The target was a creatininase family protein from Chloroflexota.

Target sequence: MRWEELTATEFAAAVRETGVCVIAMGVIEKHGEHLPLGTDYLNGHQIACLAAEIEPAVVFAPFYFGQIYEARCFPGTVTIKPRLLLELIEGVLDEIGRNGLKKIVIYNAHGGNRHLLPFLAQCTLWEEKSYSLYLPTTRLTPERAEQWRALCETPIHGHACECETSVSLANHPPWCGWIESPTLLRTPWSE

Starting binder: MKLSKKEKLKAYLLLIEKIEQLAEIIKEVKEYFSDKDDERTQGPEIIEIGDTTYLVTNVPKKKKN

Computed backbone of the complex, before any changes:
Amino acid sequence: MRWEELTATEFAAAVRETGVCVIAMGVIEKHGEHLPLGTDYLNGHQIACLAAEIEPAVVFAPFYFGQIYEARCFPGTVTIKPRLLLELIEGVLDEIGRNGLKKIVIYNAHGGNRHLLPFLAQCTLWEEKSYSLYLPTTRLTPERAEQWRALCETPIHGHACECETSVSLANHPPWCGWIESPTLLRTPWSE
Amino acid sequence: MKLSKKEKLKAYLLLIEKIEQLAEIIKEVKEYFSDKDDERTQGPEIIEIGDTTYLVTNVPKKKKN
């Protein structure tokens, strides 16, 4: 259930029925010349929404502020100064808990957040909180991680790698198809 | 038009697996309670539920009989 698409009455019922909020933590940054700047948060939010159809949860609105300071030199990358970013994310988590969602799953949709989010979780212990945080740090066993790598033809993983591009094309074919590219990243099913 | 039928199938399987894994995570989180005796500060700690490793904070304790 997408938080921002519920009425207040529907939201109150969703809280009672689920008790869990998923927040997909993405960013706006350059992904080569052929993927949209919003690839991380659009993919993360869509995956969270589809997962919440299988196992009901309230999915927080798309979140696209994160750590990517090393990419500030590229057009379209959006960053927030570090202290404000920490305060913003904690403020959002506090509001999720205040609205009655006492279990919060932080679904990281951006590799640059890998140090930020564990540190933020530690920072929340400074004060008593009405909610629990769950940050999946490894979603796959070593065996399943190897299965993921074997499904990718490219031996190098990162932004705009085969795995990220394949997820974007399968997840958001129409917006992937608007980028003109001579590579395999142009999707034929978008038409 | 660079993706073969096999490549498209691989992309859908990757996407389905990510979706199913997050659905399993949601289910596991709904059912999880701390079994620790000490309730003062819960976390951060690393836990494993099924195939997933979590960093968790402030997990509620399961009620006793």

Nothing here was measured, and every structure and effect on binding is a prediction.

In the first round, the D51L+T52D+T53N mutant was predicted to bind less avidly than the starting design, which remained the reference. In the binder's second strand, D52 gained a salt bridge to target R139 and took over the backbone pairing with target T137 from position 53. Loop residue 51 lost its contact with target T141, and the pose shifted. Altered strand pairing may have outweighed the new salt bridge, though no single substitution could be blamed.

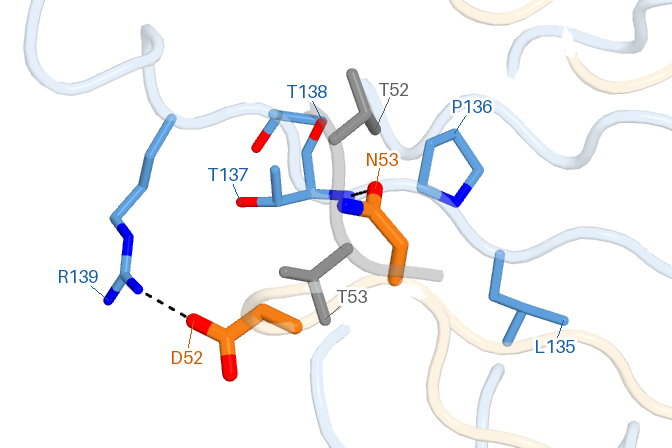
T53N and T52D beside target L135 to R139, with old side chains gray, new ones orange and target residues blue. The close-ups each come from a single predicted structure, whose polar contacts are dashed; a bond that most other predictions lack is treated as absent in the text.

As a result of T52I, predicted affinity was neither gained nor lost, and the reference stood. The threonine had only grazed target P136 and T138, whereas isoleucine rested against T138. The pose shifted, however, and the binder's first helix lost contacts with target S166 and A170, perhaps offsetting any benefit.

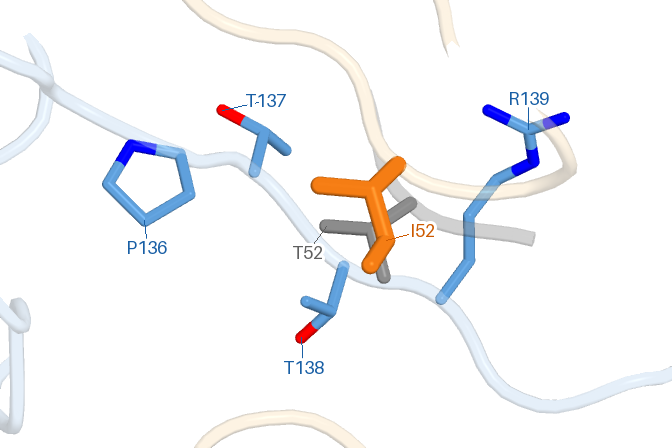
T52I with target P136, T137, T138 and R139.

Under A23G, modelled affinity hardly moved, so the substitution was dropped. In the first helix, alanine had lain against target A51 and I54, while glycine only brushed A51 and E55. The methyl group apparently contributed little.

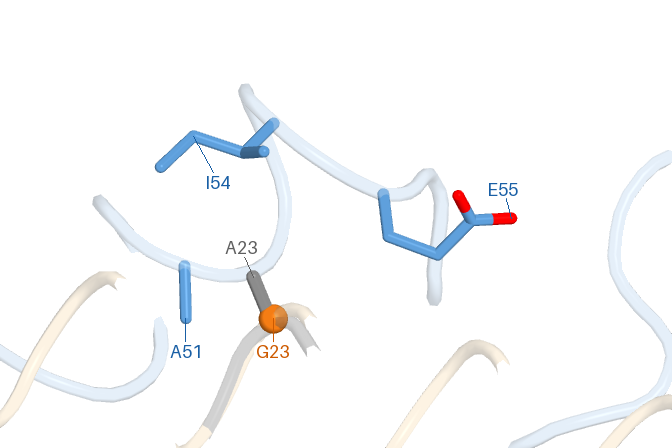
A23G with target A51, I54 and E55.

T53V had no clear effect on predicted binding and was set aside. Valine resembles threonine in shape and kept the backbone pairing with target T137, although a further hydrogen bond to that residue disappeared. This suggested that the main chain mattered more here than the hydroxyl.

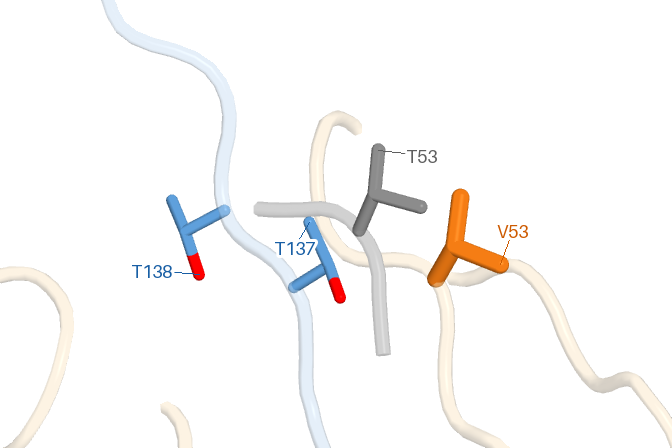
T53V with target T137 and T138.

With L15F+I19F+A23W, the binder held the target far less firmly in the model, and the reference was retained. The original side chains had lined the first helix against target I47, L50, A51, I54, A170 and N171. The aromatics reached much the same surface, but F19 lost target I47 and binder K18 lost target W148. Their combined bulk plausibly spoiled a close fit, even though the chemistry stayed hydrophobic.

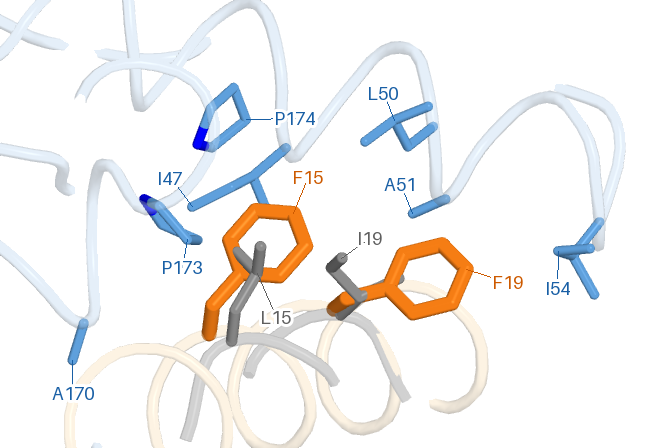
L15F and I19F with target I47, L50, A51, I54 and A170.

The A23Y+I26S+N58K mutant was expected to bind less avidly than the reference and was discarded. I26 had filled a patch formed by target V22, A51, E55 and A57, which the small, polar serine scarcely reached. Y23 added contact with target E55, and loop residue K58 formed a salt bridge to target E128. Lost packing at position 26 was a plausible cause, but was not tested alone.

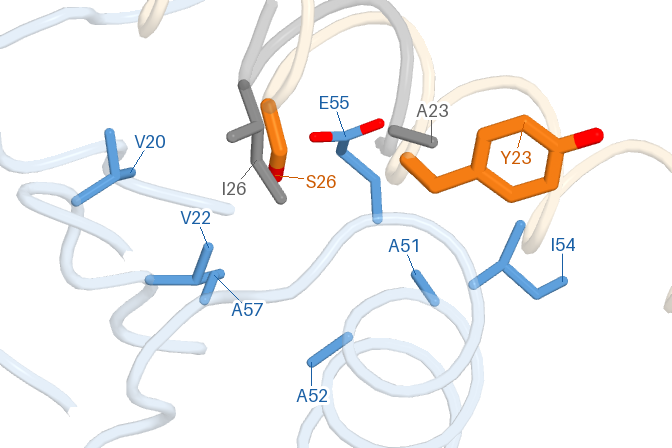
I26S and A23Y with target V22, A51, I54, E55 and A57.

As a result of Q42M, computed affinity stayed about level, and the reference was unchanged. Both glutamine and methionine merely skimmed target L125 from this loop, so the more hydrophobic side chain found little to bury itself against.

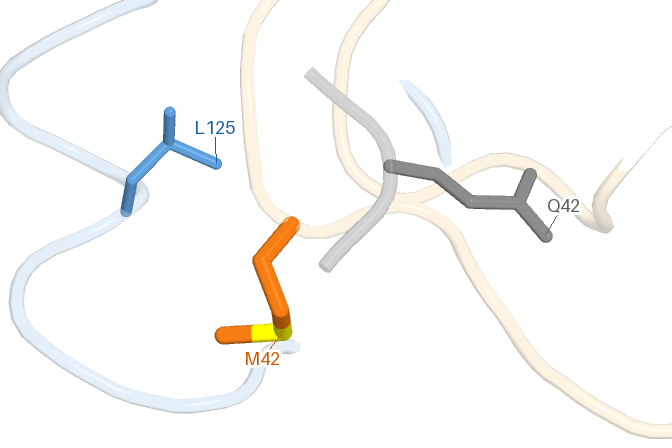
Q42M near target L125, with the old binder laid onto the new pose.

Under P44A, predicted affinity moved upward, and this mutant became the reference. Proline in the first strand had pressed against target Q122 and L125, whereas alanine only grazed L125, so local contacts did not explain the gain. Elsewhere, binder R40 gained a hydrogen bond to the backbone of target S130 and settled against S130 and Y131. Removing proline's backbone constraint may have let the neighboring loop find a better position.

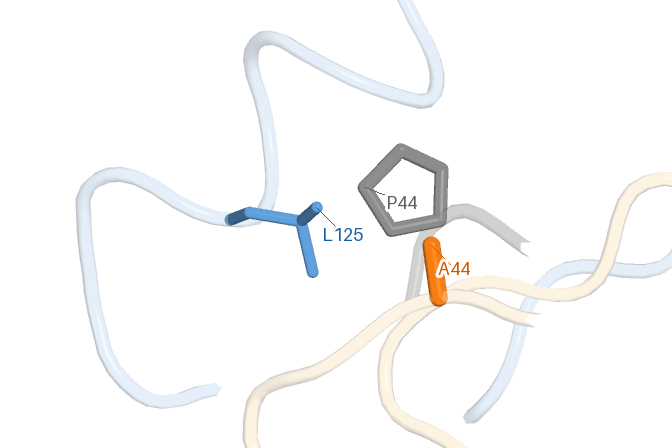
P44A near target L125, with the old binder laid onto the new pose.

I26Y left predicted binding essentially unchanged and was not adopted. Tyrosine kept isoleucine's contacts, reached target A52 and hydrogen-bonded to the backbone of target A48. Binder K18 and K30 meanwhile lost some packing. The site evidently had room for a ring but did not reward it.

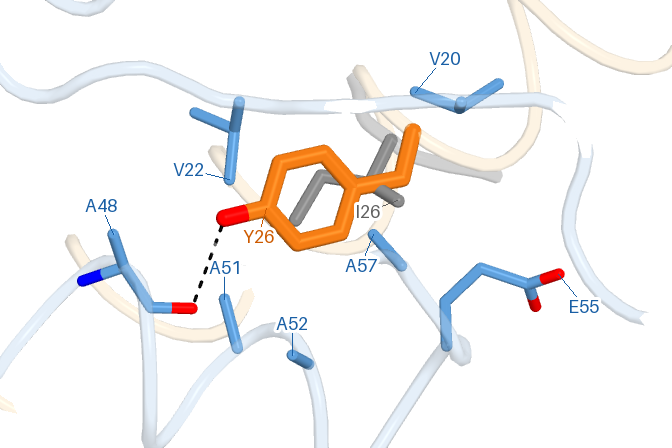
I26Y with target V22, A48, A51, A52, E55 and A57.

With A11V+L14F+L22V, the modelled binder held the target about as firmly, and the reference stayed. Along the first helix, V11 eased away from target L151, and F14 kept only target W148 from leucine's wider set of neighbors. The shorter V22 retained target A51 and Y107 but lost I47 and A48. These nonpolar replacements were tolerated together despite the thinner packing.

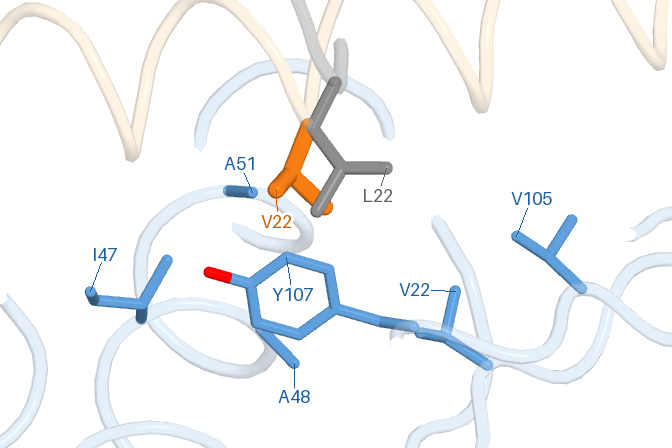
L22V with target I47, A48, A51 and Y107.

The D35N mutant was predicted to bind much as the reference did and was not kept. Aspartate and asparagine both made only glancing contact with target K103, so the charge on this loop residue seemed to count for little.

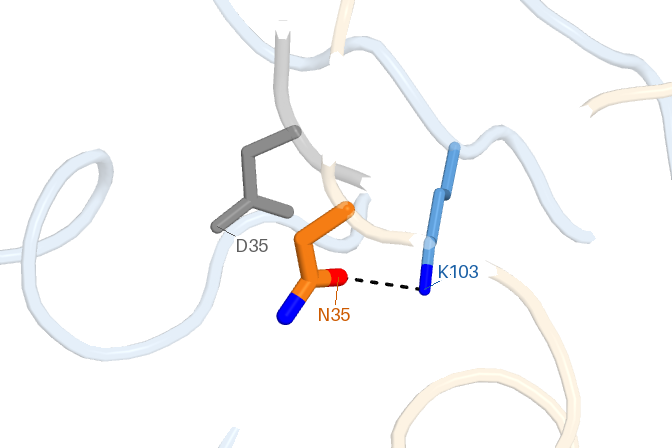
D35N with target K103.

As a result of M1T+V56E+N58H, affinity was neither gained nor lost in the prediction, leaving the reference in place. Position 1 gave up a marginal contact, and E56 lay against target Y134 as valine had. H58 lost asparagine's hydrogen bonds to target T124 and S132. Binder Q42 and T57 formed new ones to the same region, which may have compensated.

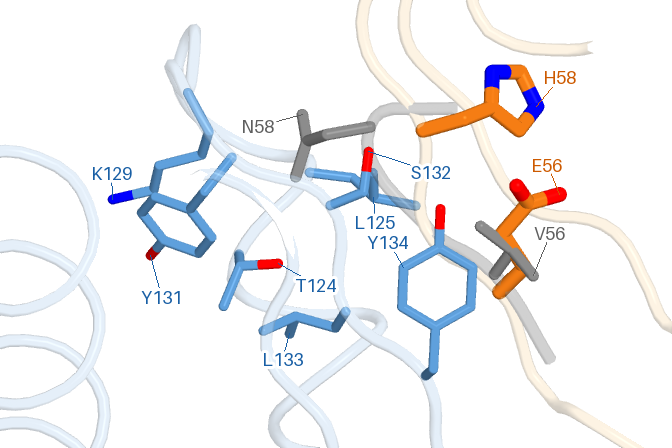
N58H and V56E with target T124, K129, S132 and Y134.

Under Y12N, computed affinity barely moved, and tyrosine was retained. In the reference, this helix residue leaned on target E162 and C163, whereas asparagine only brushed target A170. The aromatic contact appeared dispensable.

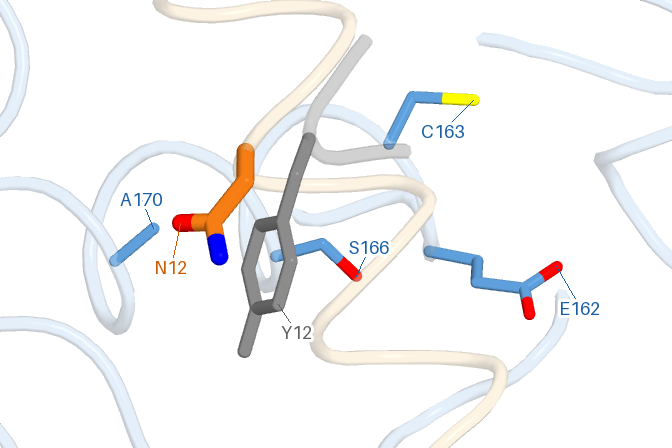
Y12N with target E162, C163, S166 and A170.

V29F greatly weakened predicted binding and was rejected. Valine, near the end of the first helix, had nestled among target K103, V105 and Y134. Phenylalanine additionally reached target I104, S132 and L133, but binder D51 and T52 lost hydrogen bonds to target R139 and T138. The ring probably crowded a site suited to a compact side chain and disturbed the binder's strand. Touching more of the target did not mean fitting it better.

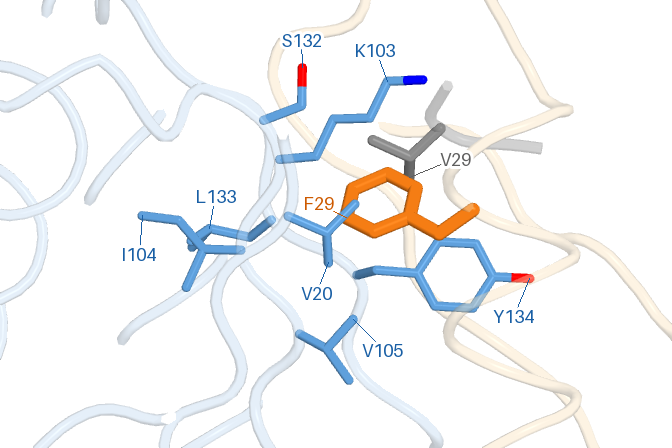
V29F with target K103, I104, V105, S132, L133 and Y134.

With E17G+I19Q+K30Q, the binder was predicted to hold the target less firmly, so the reference stood. The first helix lost the salt bridges from E17 to target R144 and from K30 to target E55. Polar Q19 also gave up isoleucine's contacts with target I47 and A51. Any of these losses, or glycine's tendency to destabilize helices, could have contributed.

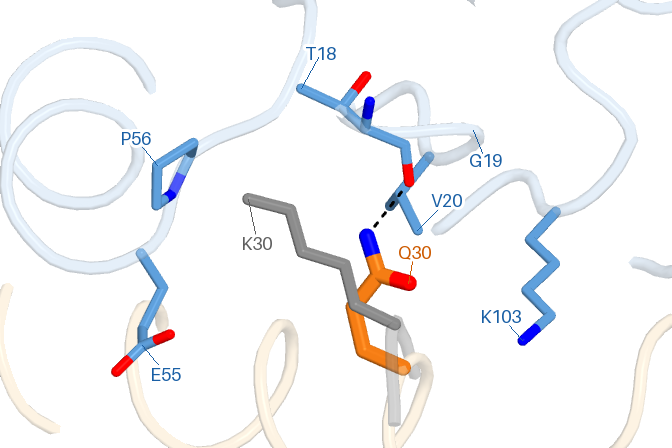
K30Q with target T18, V20, E55 and P56.

The Y12L mutant was expected to bind about as avidly as the reference and was not carried forward. Like asparagine, leucine lost target E162 and C163 and just reached A170. With polar and nonpolar replacements both tolerated, position 12 looked permissive.

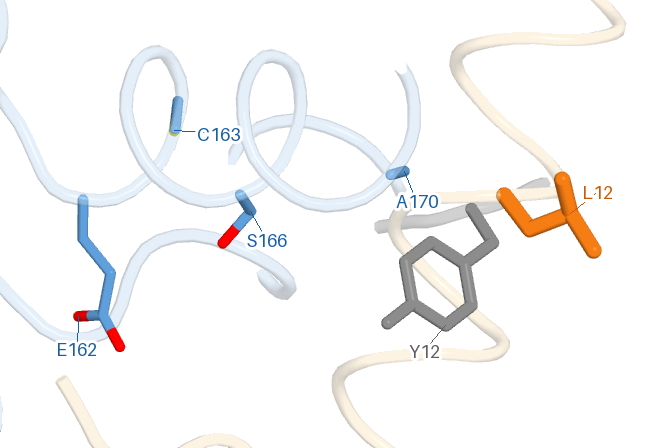
Y12L with target E162, C163, S166 and A170.

As a result of Q42N+E48Q+D51E, predicted affinity was gained, and this design became the reference. N42 lost glutamine's hydrogen bonds to the backbone of target L125 and E127. Position 48, in the first strand, had no lasting target contact before or after, and E51 kept aspartate's backbone pairing with target R139. Binder N58 exchanged a hydrogen bond to target T124 for one to the backbone of target Y131. These contacts did not clearly explain the gain, and no substitution could be credited individually.

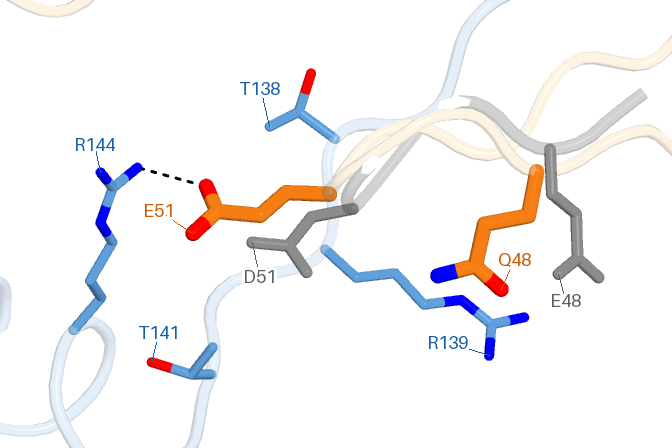
D51E and E48Q with target T138, R139, T141 and R144.

The best design overall was therefore Q42N+P44A+E48Q+D51E, predicted to bind better than the start.

Final binder: MKLSKKEKLKAYLLLIEKIEQLAEIIKEVKEYFSDKDDERTNGAEIIQIGETTYLVTNVPKKKKN

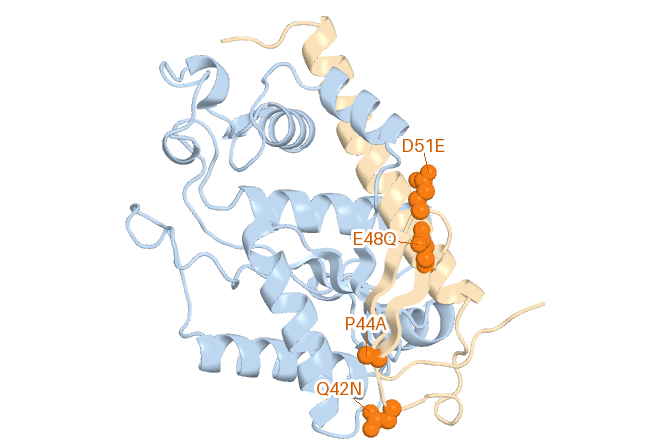
The whole final complex, with the target pale blue, the binder pale orange and side chains that differ from the start as orange spheres.

For this target, the predictions favored a helix with a closely fitted hydrophobic face, supported by a paired strand. Binder L15, I19, L22 and I26 covered the surface around target V22, I47, L50, A51 and A170. Aliphatic side chains suited these positions, although tyrosine was tolerated at 26. Position 29 favored compact valine against target V105 and Y134, position 23 did well with a small residue, and K30 supplied a positive charge opposite target E55.

Binder E51, T53, L55 and T57 paired through their backbones with target R139, T137, L135 and L133, while L55 added nonpolar contact with target P118. Polar R40 and N58 engaged the target from K129 to S132. Alanine was preferred to proline at binder position 44, while positions 12 and 35 were forgiving.

The predictions argued most strongly against phenylalanine at binder position 29 and against aromatics at 15, 19 and 23 together. They also disfavored combinations that altered the strand pairing, put small or polar residues in place of I19 or I26, or removed the helix's salt bridges. The gains came from modest changes in and around the first strand and nearby loops, with the helix left intact.